User: The target is the ferric iron reductase protein FhuF from Bacillales.

Target sequence: MKKFSFTTNVGQDRRFSIKAVDLLDEEKCIAYLDSLTRSLQSPSRMITASQFSKRYAFLTIAPSLYAMTIYNKGLDLSSENCKIESSFHNGSWKSNLHLTDLQVSQPKEGERQEWRDGVIKNIFHGNLAKIWRSISKVSNVPMPILWENTAVRVYSLYEKKVGNGDSEKEKFRIQEDFKYLISEAPATLFGETKNPLARFYGPKSTISSSDQPVRTRKTCCFYYKVPNGNYCSTCPKVKQ

Starting minibinder sequence: NDDDDDDDDSDDEEDEWEAIMSLAFVVFKKRRDRRRLFRRFVRKHPSLKPVFERFFRRNGLDDLIDQ

Predicted structure:
């Protein structure tokens, strides 16, 4: 479990490390985002906050929801349990998520929904919602940008990475978990007044720059404003 | 060949899969279950074979390289 072990590397100039709970402290959050702004050569803290949210969302969502749906196992992704390590090598941003407590849960027979609600609540209400409010406060990034950055990670996970399943039970679980996240789950699991994953879910359409249908975003992630960035294929600023 | 979807940056995707694979060691206690899962990744995502093989080399799973 090398990804979850303590590193002893000292003196790497481009390595960043922060506990998720430290991002809830206003001064630590500002210092972290301003340091990241310099490392990304980003034009502003607001643009940096959007890029950070894309990174943190995939670090927390992909492993935890993949484990929930495919492995049928739960990890505690609350902010108290998470630490982020980032480094820059040759202009490339690399990040790892570290969990302090590696305890794994699983549903009891007939009680999967309650267990699933707990897993979802820890990831969203207990982590991402708190972090998004904190970084939005200090950067002025709008909350809808942060939540759409989050939502696209969930959609991509279920539409591209988990696949169709290897058995009928697995296929059904994939479909049910995705449907729950994007429509049926109560807003309280996300720490919001409305389900933010439902808000951005919509039909895919074919666009001229892609041979696969894409879901056009409602908000801009600002990736095109960072050096070596580009418009994403779903960007609302790239017409159609 | 990269139509940069927000979540389809190739560096992000490699890190994402590495995190998913690393959690298999936490989640599955039996070595057989983890190896079955890793073979599944290669089968389901052949275009990511270099990513998976780099992970296998790092973690002493060289026998999963070279079918």

Reply: All structures and binding effects here are computed predictions that only experiments could confirm.

User: The first trial is Asp9→Tyr, at a binder loop residue with no lasting target contact. Does it strengthen the predicted hold on the target?

Reply: No, predicted binding stays roughly where it was. Tyr9 rests against target Lys54, which seems to add little. The starting design remains the running best.

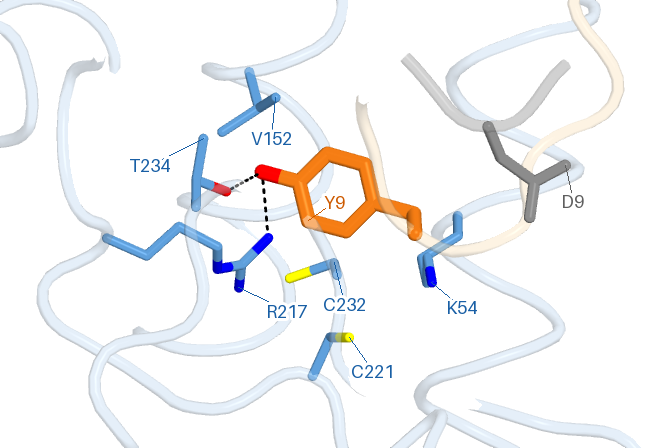
Asp9→Tyr near target Lys54, with the old binder overlaid on the new pose; the old side chain is gray, the new one orange and target residues blue. In every panel, a dashed line is a polar contact in that particular model; the text follows the consensus of the predictions, so the two can differ.

User: Val27, in the binder's first helix, touches target Tyr71 and Lys73. What would you expect from Val27→Phe?

Reply: Expect roughly unchanged binding, so valine stays. The ring keeps those partners and reaches target Ala67, Leu75 and Val104, but binder Ile20 loses target Ala62. The extra packing may be offset by a poorer fit further along the helix.

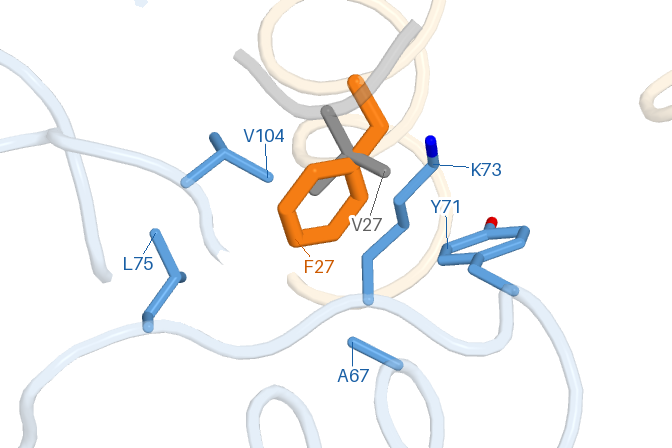
Val27→Phe among target Ala67, Tyr71, Lys73, Leu75 and Val104.

User: The binder's loop residue Asp4 has no regular target partner. Is predicted binding gained or reduced with Asp4→Tyr?

Reply: Neither; it is about the same, and the substitution is dropped. The binder repositions, and Tyr4 only grazes target Ser209, probably burying too little of its ring to matter.

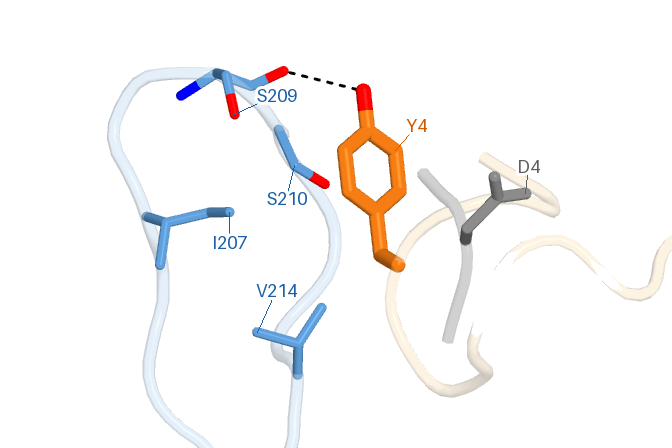
Asp4→Tyr near target Ile207, Ser209, Ser210 and Val214, with the old binder overlaid on the new pose.

User: Trp17, in the binder's first helix, lies against target Tyr66 and Lys161. Does Trp17→Met strengthen modelled binding?

Reply: No, modelled binding gets weaker, so tryptophan stays. Met17 makes no lasting target contact. The binder shifts, bringing its Leu23 against target Ala67 and Tyr71 and its Val27 against target Val104. Those additions apparently cannot replace the broad, rigid indole ring.

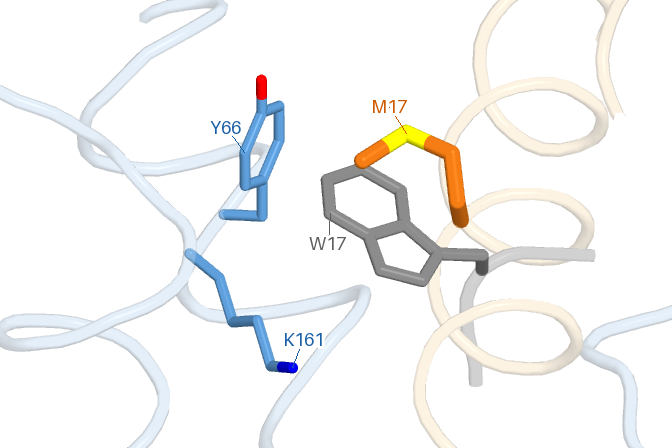
Trp17→Met beside target Tyr66 and Lys161.

User: What would you expect from Asp6→Glu, at a binder loop position that does not consistently reach the target?

Reply: Expect much the same binding, so it is not kept. The longer side chain brushes target Val152, Arg153, Ser156 and Lys160, while binder Glu13 gains a salt bridge to target Lys161. These contacts may be too exposed to water to contribute much.

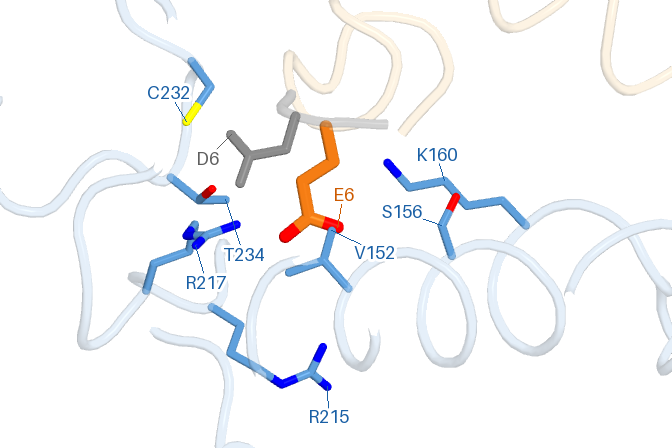
Asp6→Glu near target Val152, Ser156 and Lys160.

User: Leu37, in the binder's second helix, touches target Tyr71. Is predicted binding gained or reduced with Leu37→Val?

Reply: Gained, by a large predicted margin, and this becomes the running best. Val37 still touches target Tyr71, and binder Lys44 adds a hydrogen bond to the backbone of target Asn164. The shorter side chain may let the helix settle better, though the contacts alone do not explain so large a change.

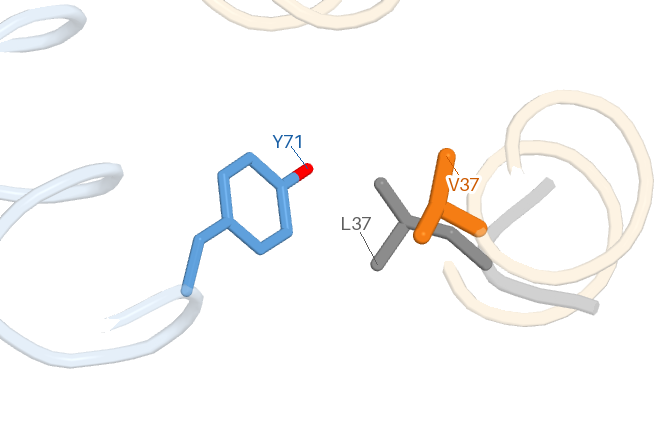
Leu37→Val beside target Tyr71.

User: Ile20, in the binder's first helix, sits against target Ala62 and Tyr66. With Val37 in place, does Ile20→Leu strengthen the predicted hold?

Reply: No, predicted binding stays about level, and isoleucine remains. Leu20 keeps both partners and adds target Lys161. As the binder moves, its Ala19 meets target Phe58 and its Leu23 meets target Tyr66. However, binder Asp12 loses target Phe58 and its salt bridge to Arg153, and binder Asp15 loses its bridge to target Arg55. The gains and losses plausibly cancel.

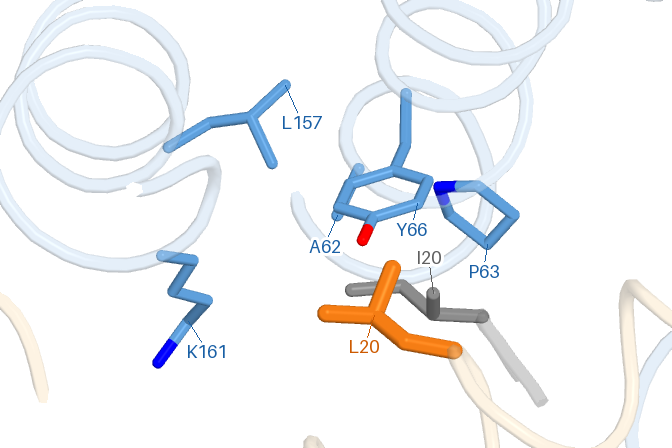
Ile20→Leu among target Ala62, Pro63, Tyr66, Leu157 and Lys161.

User: Phe28, in the loop after the binder's first helix, contacts target Tyr71. What would you expect from Phe28→Tyr?

Reply: Expect weaker binding, likely, so phenylalanine stays. Tyr28 still meets target Tyr71, but binder Ala19 and Leu23 lose target Pro63 and Leu75 respectively, and binder His45 loses its hydrogen bond to the target's Lys161 backbone. Binder Asp8 does reach target Tyr223 and Cys232, and binder Asp9 pairs with target Lys54. The added hydroxyl may disturb the central packing more than these loop contacts repay.

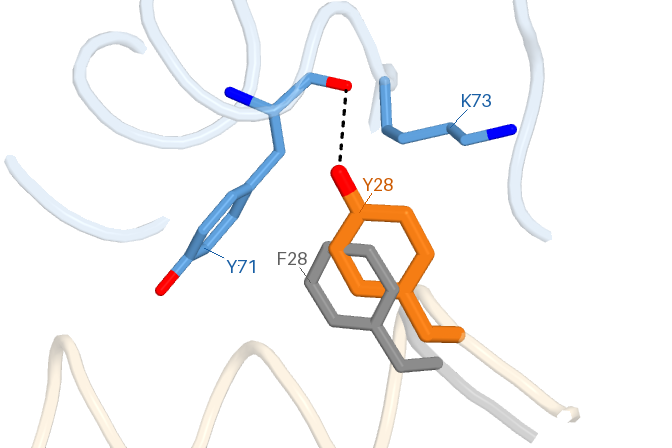
Phe28→Tyr beside target Tyr71 and Lys73.

User: In the running best, binder Asp6 skims target Lys54, Cys232 and Ser233. Is computed binding gained or reduced with Asp6→Arg?

Reply: Neither; the prediction hardly moves, and aspartate stays. Arg6 finds no stable target partner. Since glutamate also makes little difference here, charge at this position seems unimportant.

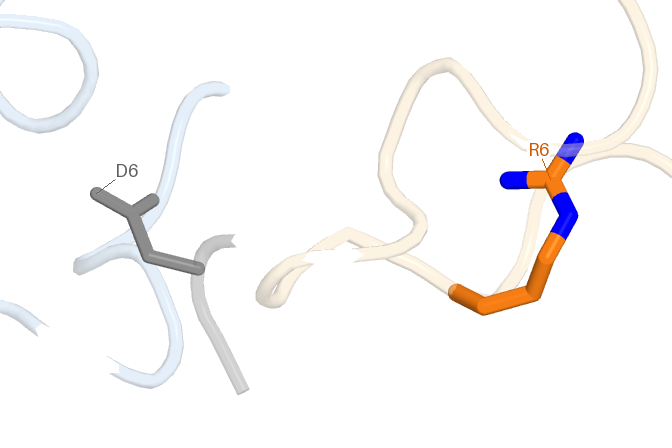
Asp6→Arg, with the old binder overlaid on the new pose and no target residue close enough to draw.

User: Asp15, in the binder's first helix, forms a salt bridge with target Arg55 and touches target Phe58. Does Asp15→Glu strengthen predicted binding?

Reply: No, it is predicted to stay roughly where it was, so the running best stands. Glu15 keeps those contacts, touches target Lys94 and hydrogen bonds to the backbone of target Ser95. Meanwhile, binder Lys44 loses its bond to target Asn164, perhaps cancelling the benefit of the longer reach.

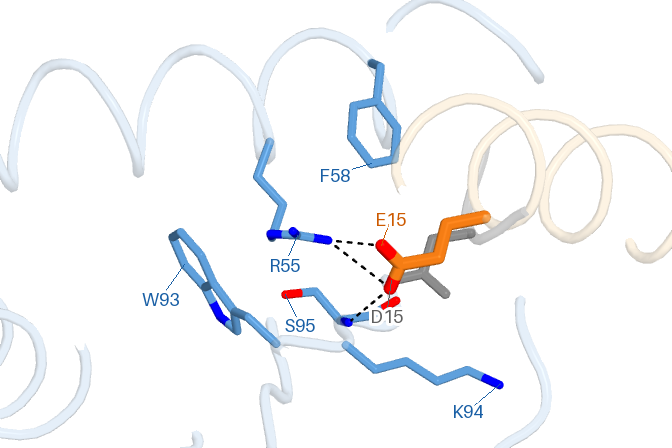
Asp15→Glu among target Arg55, Phe58, Trp93, Lys94 and Ser95.

User: Binder Trp17 now leans on target Lys161. What would you expect from Trp17→Asp?

Reply: Expect much weaker binding, so it is discarded. Asp17 forms a salt bridge with that lysine, but the binder shifts. Its Asp12, Ala19 and Ile20 lose their packing with target Phe58, Pro63 and Ala62 respectively, although its Ile20 reaches target Lys161 and its Arg40 settles against target Asp166. Together with the methionine result, this suggests that tryptophan's bulk helps seat the helix in a way that a complementary charge cannot.

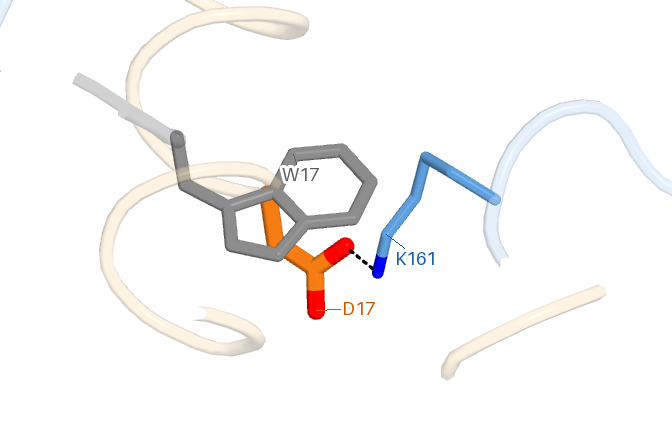
Trp17→Asp beside target Lys161.

User: Binder Val27 touches only target Lys73 in the running best. Is predicted binding gained or reduced with Val27→Ile?

Reply: Gained, in the prediction, and Ile27 joins Val37 in the running best. It keeps target Lys73 and extends to Leu75 and Val104. Binder Ala24 also meets target Tyr71, and binder Glu14 forms a salt bridge with target Lys94. Isoleucine probably fills this hydrophobic patch without phenylalanine's bulk, though phenylalanine was tried before Val37 was present, so the comparison is imperfect.

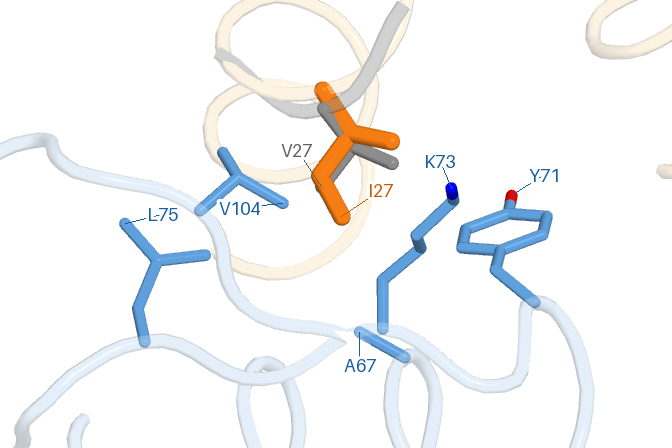
Val27→Ile among target Ala67, Tyr71, Lys73, Leu75 and Val104.

User: Binder Asp9 now hydrogen bonds to target Tyr223. Does Asp9→Tyr strengthen the modelled hold in this setting?

Reply: No, modelled binding is about the same, and aspartate remains. Tyr9 gives up the hydrogen bond without finding a lasting replacement, which suggests that the bond contributes little.

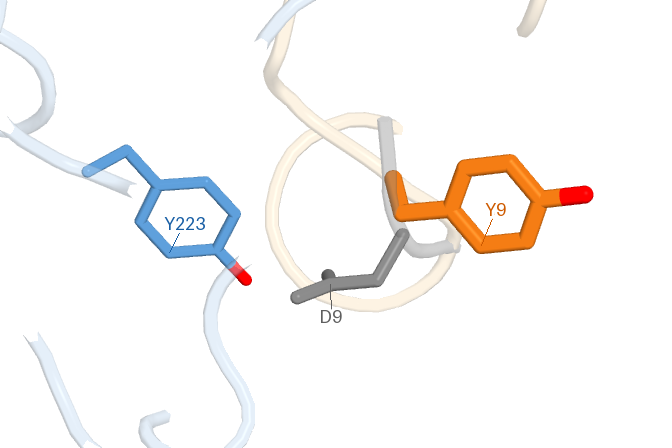
Asp9→Tyr beside target Tyr223.

User: The binder's loop residue Asp7 just brushes target Ser233. What would you expect from Asp7→Asn?

Reply: Expect roughly unchanged binding, so it is not carried forward. The neutral amide grazes target Lys54 instead, and binder Glu14 loses its bridge to target Lys94. Both sites appear peripheral.

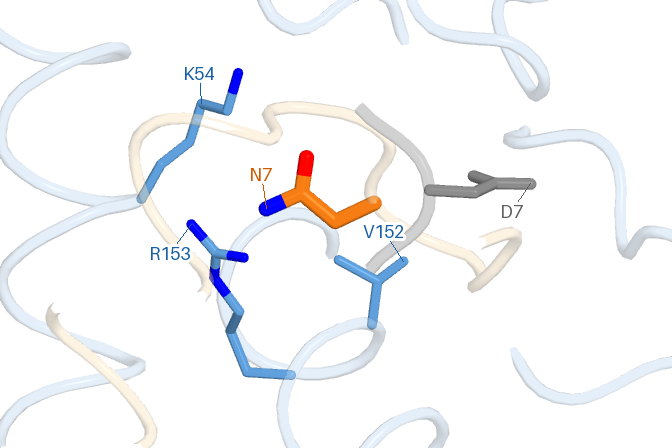
Asp7→Asn near target Lys54, Val152 and Arg153, with the old binder overlaid on the new pose.

User: Asp11, early in the binder's first helix, hydrogen bonds to target Ser92 and forms a salt bridge with target Lys94. Is predicted binding gained or reduced with Asp11→Pro?

Reply: Neither; it is essentially unchanged in the prediction, and aspartate stays. Pro11 has no persistent target contact, binder Glu14 loses target Lys94, and the salt bridge to target Arg153 passes from binder Asp12 to Glu16. Proline is often tolerated near the start of a helix, and the lost polar contacts may be worth little.

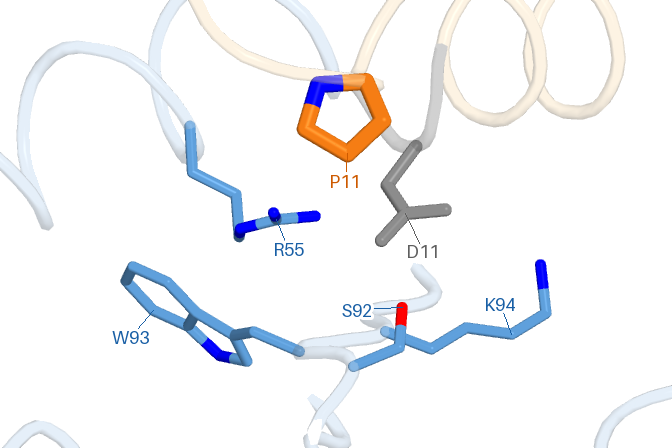
Asp11→Pro near target Arg55, Ser92, Trp93 and Lys94.

User: Does Asp11→Ser, replacing that same partner of target Ser92 and Lys94, strengthen predicted binding?

Reply: No, predicted binding stays about where it was, leaving the running best in place. Ser11 holds neither partner, and binder Glu14 again loses its bridge to target Lys94. As with proline, these interactions look dispensable.

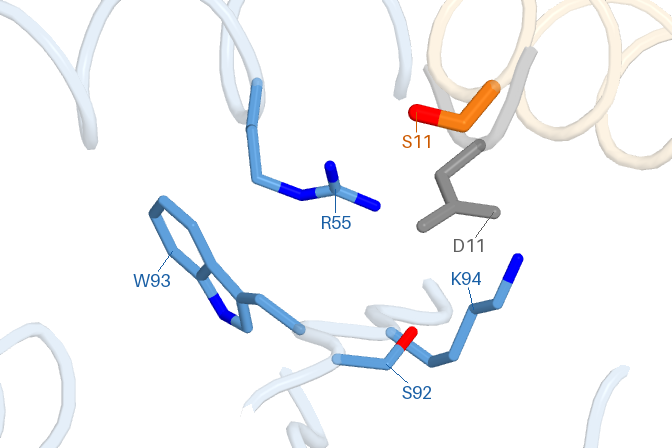
Asp11→Ser near target Arg55, Ser92, Trp93 and Lys94.

User: Which design is best overall?

Reply: The Leu37→Val/Val27→Ile design, which is predicted to bind far better than the start and has a confidently modelled interface.

Its sequence is: NDDDDDDDDSDDEEDEWEAIMSLAFVIFKKRRDRRRVFRRFVRKHPSLKPVFERFFRRNGLDDLIDQ

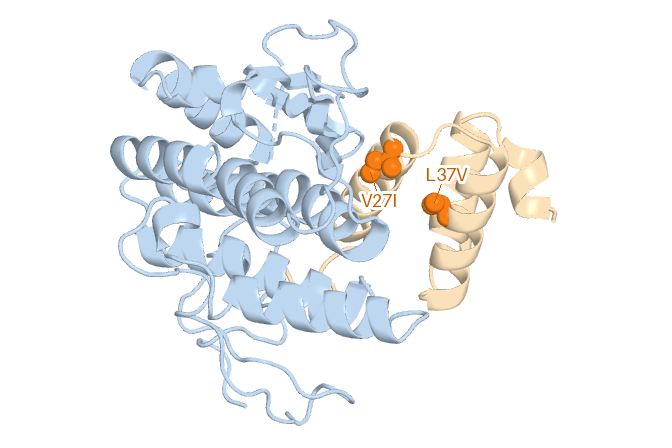
The whole complex, with the target pale blue, the binder pale orange and the Leu37→Val/Val27→Ile side chains as orange spheres.

User: What does this target want from a binder?

Reply: The predictions favor a closely fitted hydrophobic face. Binder Ala19, Ile20, Leu23 and Phe41 cover the target surface around Ala62, Pro63 and Tyr66. Among the residues tried, the preferred ones are tryptophan at binder position 17 against target Lys161, isoleucine at 27 against target Lys73, Leu75 and Val104, and phenylalanine at 28 with a compact valine at 37 against target Tyr71.

Complementary charges flank that face. Binder Asp12, Asp15 and Glu16 meet the target's Arg55, Arg153 and Lys161, while binder Arg40, Arg43 and Lys44 meet its acidic Asp166 and Glu170 patch. Of these binder positions only 15 is varied, and either acid serves there.

The predictions argue against replacing binder Trp17 with a slimmer or acidic residue, or adding a hydroxyl to Phe28. Substitutions at binder positions 4, 6, 7, 9 and 11 make little difference, and extra contacts bring no predicted gain in several trials where existing ones are lost.